Student: The target is a 4Fe-4S Wbl-type domain-containing protein from Streptomyces.

Target sequence: MHTAADLLPVPKLDGLTDQQARGATCVWDETPLTATTAIDLGERTATEGRRCFPRACRPCAMRKAMDALLAHNGSCEQCVDDHTQCPTGLGLVRAVREARW

Starting nanobody, numbered sequentially along the chain: QVQLAESGGGLVQPGGSLRLSCSASGGTIDFIYEGWYRQAPGKQRELVASIQIGENDTTNYADSVKGRFTISRDNVEKRVYLEMNNLKPEDTAVYYCNALNDYGFYWGQGTQVTVSS

Here is the predicted structure of the unmutated complex.
């Protein structure tokens, strides 16, 4: 089962600022984040060994989740037939829902 | 369980107009996204127009239909419309409505639009 954060398109890690890599600002628009305002995108390790903790603001997370869902929805026959049988589609729906709240 | 139903398709001459309607019933019909897609024989289903529903609705259109098609919705009747003007033979397809709520996304059965002289 995919977690909501695993389905979002995190930017290349070597392009992140120090603040983005620490999770202090949004990886997409650099909005400052707090524990209650951030969507955690999961710890990652860059190619040089640098540990990164990418996070995002809710508006960016919502936009990326919606874009990913709509792209998947248009190309996935399982989602057209019965979305309840598509783990990726359900995960993206959950990502959109979580970003809204 | 949400059910979507399209209507308004038909045969029209090039340059003509049609208005498609999609009604929703059953289940949780408080949608956050509604859209129109189309599929011609042998092709993949493609987005035509969409509304992202929020504090302010945001519309999006495929480049091939911009300026000719208009998506709108009626929150009271829970309907979404696609006004299609200046129709071309390449607009011939089955048109499907699509809607997303917190629990899933749903497709209608489709309505045929045929643009032929």
């Amino acid at each position: 089962m995919h977690t909501a954060a695993d389905l979002l398109p995190v930017p290349k890690l070597d392009g992140l600022t120090d603040q983005q890599a620490r999770g202090a600002t949004c990886v997409w628009d650099e909005t400052p984040l707090t524990a209650t305002t951030a969507i955690d995108l999961g710890e990652r390790t860059a190619t040089e060994g640098r540990r990164c903790f990418p996070r995002a603001c809710r508006p960016c997370a919502m936009r990326k989740a919606m874009d990913a869902l709509l792209a998947h929805n248009g190309s996935c026959e399982q989602c057209v037939d019965d979305h309840t049988q598509c783990p990726t589609g359900l995960g993206l729906v959950r990502a959109v829902r979580e970003a809204r709240w | 369980q949400v059910q979507l139903a399209e209507s308004g398709g038909g045969l029209v001459q090039p340059g003509g107009s049609l208005r498609l309607s999609c009604s929703a019933s059953g289940g949780t019909i408080d949608f956050i996204y509604e859209g129109w897609y189309r599929q011609a024989p042998g092709k993949q289903r493609e987005l035509v127009a969409s509304i992202q529903i929020g504090e302010n609705d945001t519309t999006n259109y495929a480049d091939s239909v911009k300026g000719r098609f208009t998506i709108s919705r009626d929150n009271v009747e829970k309907r979404v419309y696609l006004e299609m003007n200046n129709l071309k033979p390449e607009d011939t397809a089955v048109y499907y409505c699509n809607a997303l709520n917190d629990y899933g996304f749903y497709w209608g059965q489709g309505t045929q639009v045929t643009v032929s002289s």

Tutor: Every structure and outcome we discuss is a computed prediction, not a laboratory measurement.

Student: What does I32T/F105Y do? The binder's Ile32, in CDR1, rests on the target's Arg100. Its Phe105, in CDR3, lies against the target's Leu69, Asn73, Cys79, His83, Gly89 and Val93, with a backbone hydrogen bond to His83.

Tutor: Predicted binding is reduced, and no reliable complex emerges. Both mutations add a hydroxyl where a nonpolar side chain packed, but this variant cannot separate their effects.

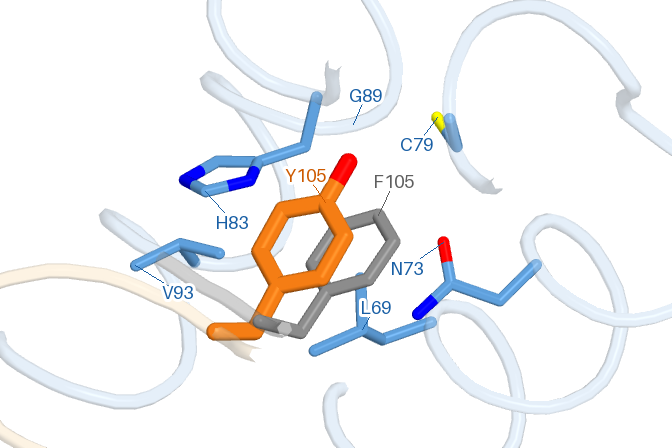
F105Y near the target's Leu69, His83 and Val93, with the old side chain gray, the new one orange and target residues blue. In every panel, a dashed line is a polar contact in that particular model; a bond that most other predictions lack is treated as absent in the text.

Student: And N98R/F105L? Asn98, also in CDR3, hydrogen-bonds to the target's Asn73, which Phe105 touches too.

Tutor: This reduces predicted binding and leaves the placement uncertain. Arginine may be too long for the space beside Asn73, though the leucine could contribute.

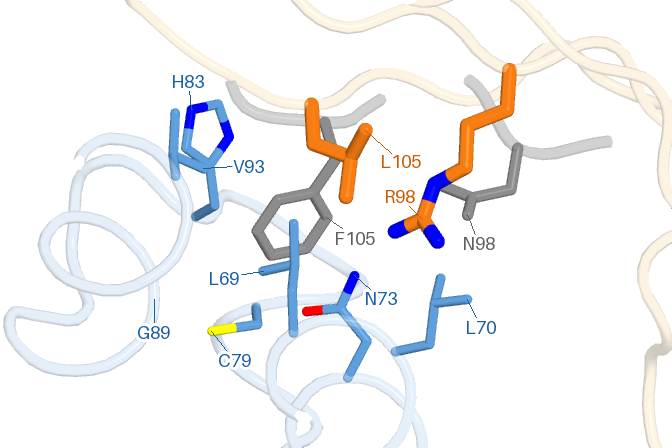
F105L and N98R with the target's Leu69, Leu70, Asn73 and His83.

Student: D102I/Y103R changes neighbors in CDR3. Asp102 forms a salt bridge with the target's Arg100 and meets its Arg97 through packing and a backbone hydrogen bond. Tyr103 only grazes the target's His83, Leu90 and Val93.

Tutor: Predicted binding is reduced, with no trustworthy arrangement to inspect. Removing a negative charge and adding a positive one plausibly clashes with those target arginines.

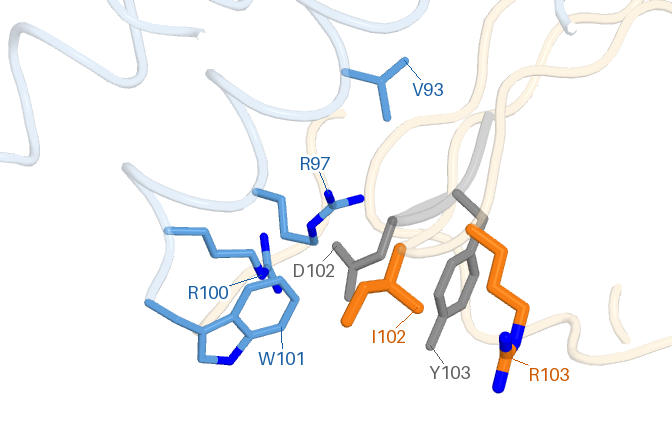
D102I and Y103R beside the target's Arg97, Arg100 and Trp101.

Student: What about F105Y alone, where the ring sits among the target's Leu69, Cys79 and Val93?

Tutor: That alone reduces predicted binding, and the complex is again unresolved. The only addition is a hydroxyl, so I infer that this largely nonpolar site lacks either room or a partner for it.

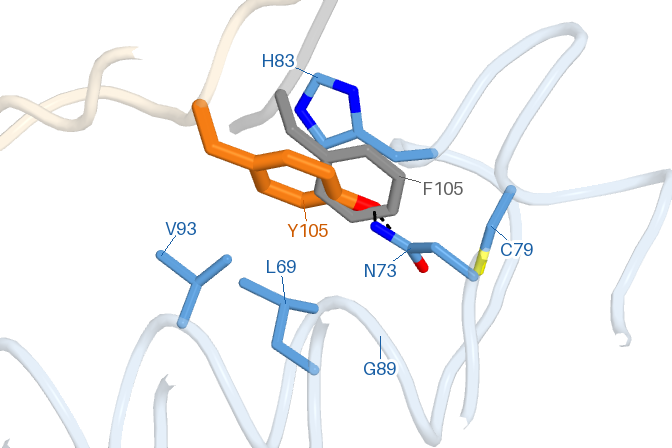
F105Y among the target's Leu69, Cys79, His83 and Val93.

Student: How does L100F/D102Q fare? The binder's Leu100, in CDR3, nestles against the target's Met66, Leu69 and Val93, while Asp102 pairs with the target's Arg100.

Tutor: Predicted binding is reduced, without a dependable model of the contacts. A rigid ring may crowd the leucine's site, and glutamine cannot make a salt bridge. Either could be responsible.

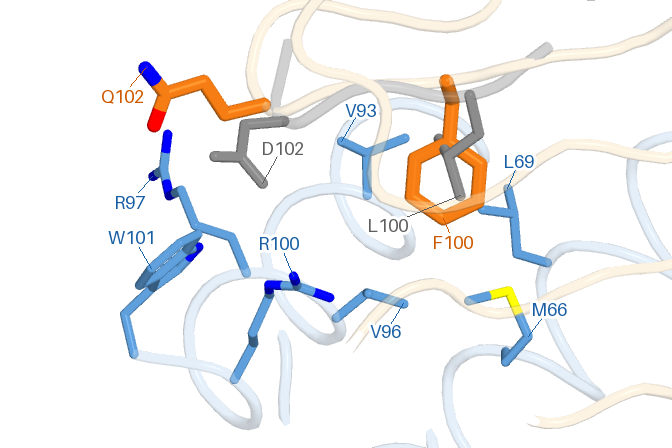
L100F and D102Q with the target's Met66, Leu69, Val93, Arg97 and Arg100.

Student: In Q52L/L100V, both old residues, Gln52 in CDR2 and Leu100, touch the target's Met66.

Tutor: The pair reduces predicted binding, and the nanobody finds no convincing position. Valine may be too short to fill the hydrophobic patch, or position 52 may prefer a polar group.

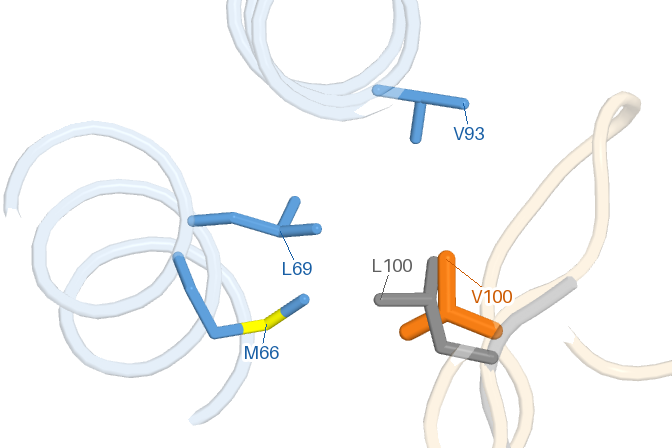
L100V near the target's Met66, Leu69 and Val93.

Student: What of Y33R/F105G? Tyr33, in CDR1, covers the target's Met66 and Leu70, and Phe105 reaches toward its Leu69 and Val93.

Tutor: Predicted binding is reduced, and the docking is unclear. Glycine removes a side chain and may loosen the loop, while arginine brings charge to a greasy surface.

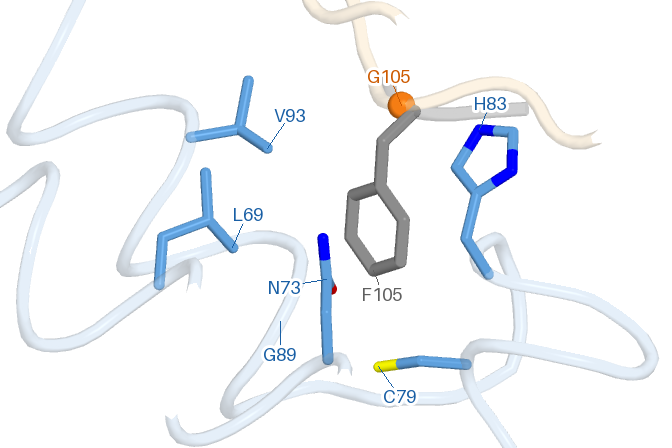
F105G with the target's Leu69, Asn73, His83 and Val93.

Student: And Y33R/F105Y, replacing the same rings on the target's Met66 and Leu70 and beside its His83?

Tutor: Here too predicted binding is reduced, with no credible complex. F105Y does that by itself, so we learn little about Arg33. The starting design remains the parent.

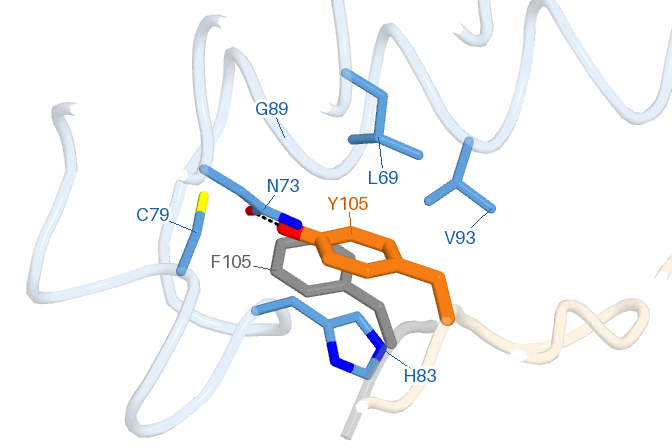
F105Y beside the target's Leu69, Cys79, His83 and Val93.

Student: Q52E/F105L changes the glutamine on the target's Met66 and the ring between its Asn73 and Val93. What happens?

Tutor: Predicted binding is improved, and this becomes the parent. Glu52 forms a salt bridge with the target's Arg63. Leu105 touches the target's Asn73 and keeps the backbone bond to His83, but gives up the ring's other packing. The binder's framework Tyr37 gains a hydrogen bond to Asn73, while its Tyr33 leaves Met66. The charge pair is an appealing explanation, but neither mutation is isolated.

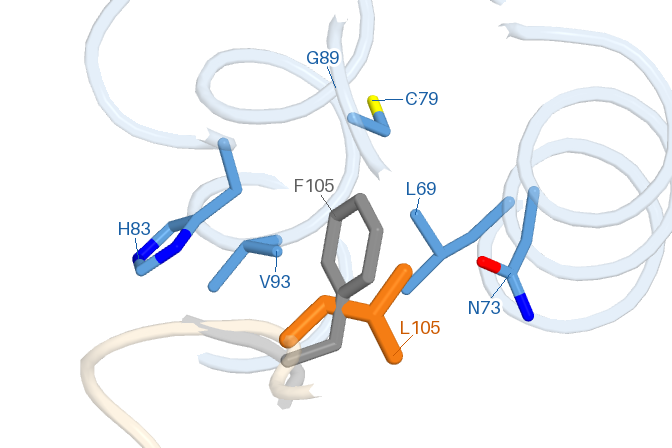
F105L with the target's Leu69, Asn73, His83 and Val93.

Student: From that parent, what about Y33R/L105F? Tyr33 now rests on the target's Leu70, and Leu105 on its Asn73.

Tutor: Predicted binding is reduced. Arg33 lies across the target's Met66 and Leu70, and Phe105 recovers most of its earlier packing, but the binder's Asn98 loses its hydrogen bond to Asn73. Broader contact need not help, perhaps because the arginine's charge sits poorly on hydrophobic residues.

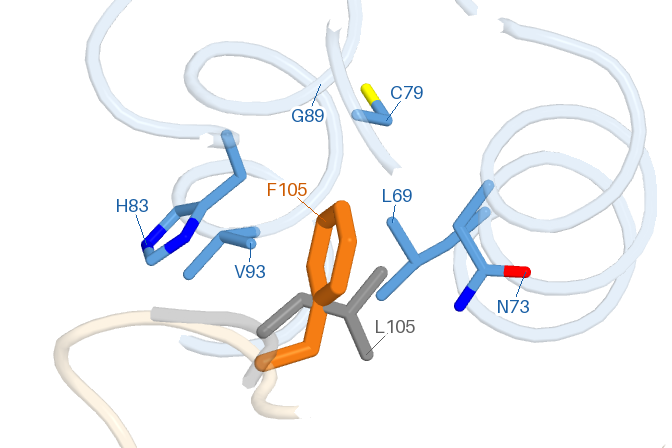
L105F with the target's Leu69, Asn73, Cys79, His83 and Val93.

Student: L105V shortens the leucine that touches the target's Asn73 and bonds through its backbone to His83. Does that matter?

Tutor: Predicted binding is essentially unchanged, so Leu105 stays. Valine keeps the backbone bond but loses the packing. The binder's framework Arg45 gains a salt bridge to the target's Glu77, while Tyr37 loses its hydrogen bond and Leu100 leaves the target's Val93. These shifts may offset each other.

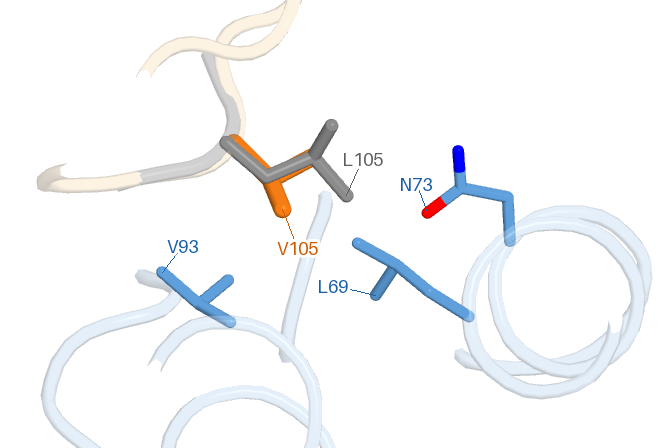
L105V near the target's Leu69, Asn73 and Val93.

Student: What does Y33Q do to the position on the target's Leu70?

Tutor: It improves predicted binding and is carried forward. Gln33 settles against the target's Met66. The binder's Tyr37 now hydrogen-bonds to the backbone of Leu70, and its Gln44 meets the target's Ser75, although Asn98 loses its bond to Asn73 and Tyr106 leaves the target's His83. A slimmer, neutral side chain may let the framework sit closer to the helix.

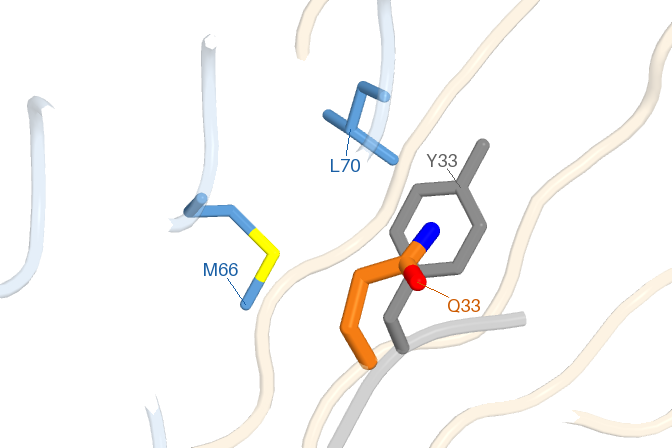
Y33Q beside the target's Met66 and Leu70.

Student: Consider N98R/L105M. In this parent, Asn98 just brushes the target's Asn73, and Leu105 leans on its His83, with the backbone bond intact.

Tutor: Predicted binding is sharply reduced. Arg98 hydrogen-bonds to Asn73, and Met105 reaches the target's Leu69, Cys79 and Gly89 as well as His83. However, the binder's Tyr37 loses its bond to Asn73, and its Arg45 loses bonds to the backbone of the target's Asn73 and Cys76. The longer side chains may gain local contacts by displacing the framework.

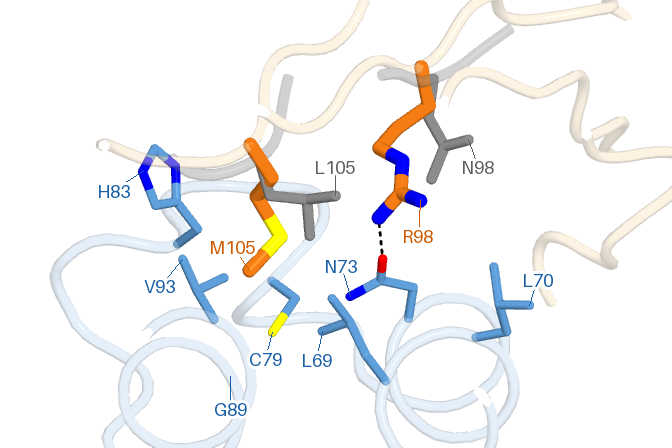
L105M and N98R with the target's Leu69, Asn73, Cys79 and His83.

Student: And Y103V, where the tyrosine hardly reaches the target's His83?

Tutor: This leaves predicted binding about unchanged, and the parent stands. Valine only skims the target's His83 and Val93, suggesting that the tyrosine contributes little.

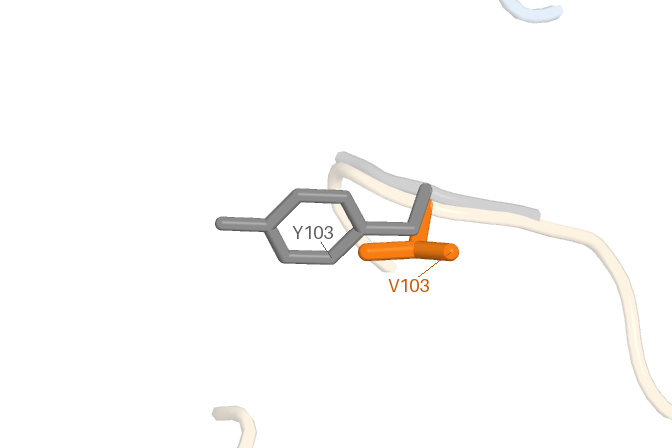
Y103V, with no target residue near enough to be drawn.

Student: Q33I puts a hydrophobic residue where glutamine meets the target's Met66. What follows?

Tutor: Predicted binding is greatly reduced, and no reliable placement survives. Matching hydrophobic residues is evidently not enough. Isoleucine branches close to the backbone and may fit badly, but there are no contacts to confirm that.

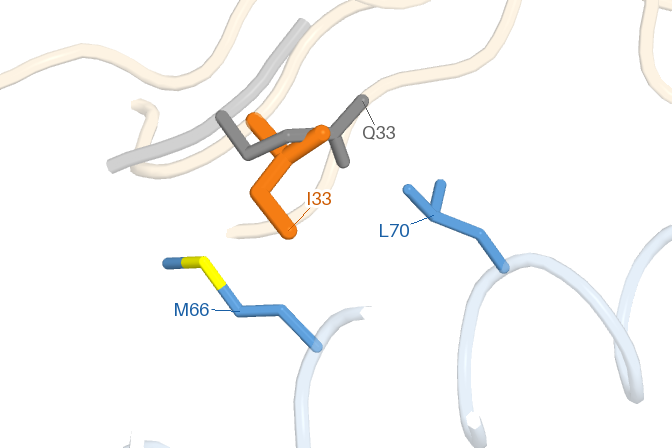
Q33I near the target's Met66 and Leu70.

Student: What about D102R/G104D? Asp102 engages the target's Arg97 and Arg100, while Gly104, in CDR3, sits at the fringe of its His83 and Val93.

Tutor: Predicted binding is reduced. Arg102 gives up the aspartate's contacts and lies on the target's Trp101. Asp104 packs against His83 and hydrogen-bonds to it, but the binder's Arg45 loses its backbone partners and its salt bridge to Glu77. Reversing the charge beside the target's arginines is a likely cost, though it is not isolated.

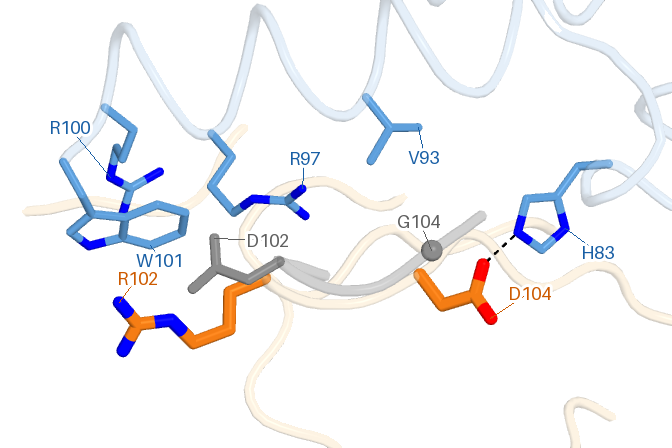
D102R and G104D with the target's His83, Arg97, Arg100 and Trp101.

Student: Y103W/G104N changes residues that both make only glancing contact near the target's His83. How does it do?

Tutor: Predicted binding is improved, making this the parent. Trp103 lies against the target's Arg97 and Trp101, and Asn104 against its His83. A broad indole ring suits both arginine and aromatic neighbors, so the loop probably gains useful surface, though the credit cannot be divided between the mutations.

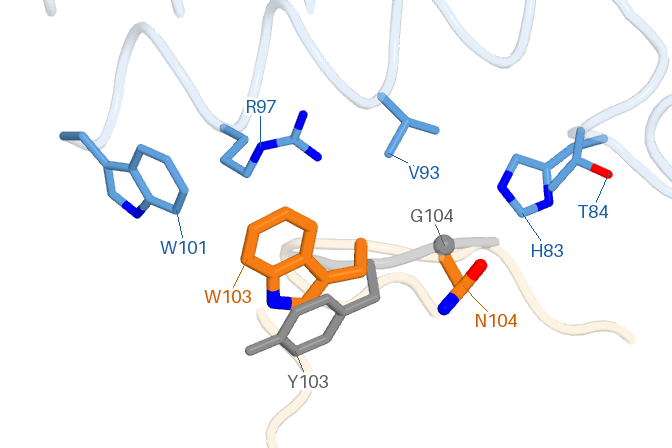
Y103W and G104N with the target's His83, Arg97 and Trp101.

Student: And N98Q/L105F? Asn98 is only loosely beside the target's Asn73, and Leu105 rests on its His83.

Tutor: Predicted binding is roughly unchanged, so neither mutation is kept. Gln98 merely grazes the target's Leu70, while Phe105 adds packing on Leu69 and Asn73. The framework gains contacts with the target's Gly74 and Ser75, but Tyr37 leaves Asn73 and Arg45 loses Glu77, which may cancel any benefit.

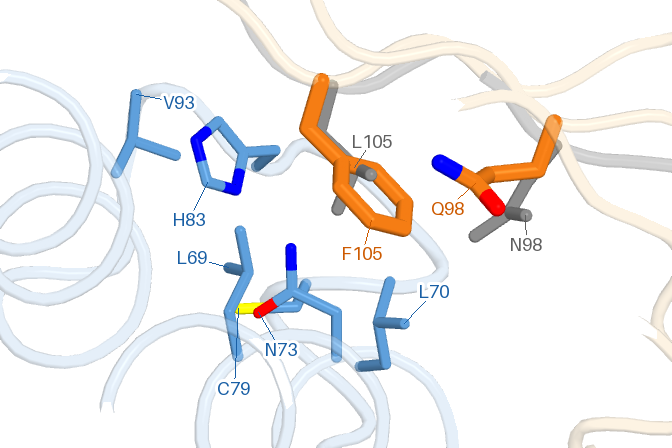
L105F and N98Q with the target's Leu69, Leu70, Asn73 and His83.

Student: Which design is best overall?

Tutor: The one carrying Y33Q/Q52E/Y103W/G104N/F105L. Its predicted binding is greatly improved over the start, with moderate confidence in the modelled interface.

Final sequence: QVQLAESGGGLVQPGGSLRLSCSASGGTIDFIQEGWYRQAPGKQRELVASIEIGENDTTNYADSVKGRFTISRDNVEKRVYLEMNNLKPEDTAVYYCNALNDWNLYWGQGTQVTVSS

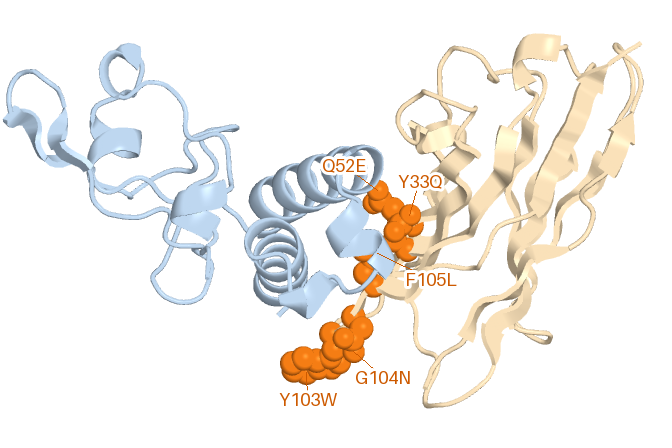
The final complex, with the target pale blue, the binder pale orange and side chains that differ from the start as orange spheres.

Student: So what does this target want from a binder?

Tutor: The predictions favor acidic residues at binder positions 52 and 102, facing the target's Arg63 and Arg100, and leucine at 100 on its Met66, Leu69 and Val93. They favor glutamine at 33 beside Met66, and tryptophan at 103 with asparagine at 104, reaching the target's Arg97, Trp101 and His83. Position 105 accepts a nonpolar residue such as leucine or valine, and more packing there brings no clear gain. The framework matters too: the binder's Tyr37, Arg45 and Trp107 hold the target's stretch from Leu70 to Val80.

The clearest things to avoid are isoleucine at 33 and, at least in the starting design, tyrosine at 105. Arginine at 33, 98, 102 or 103 and replacements for Leu100 also look unfavorable, though that evidence comes only from paired mutations.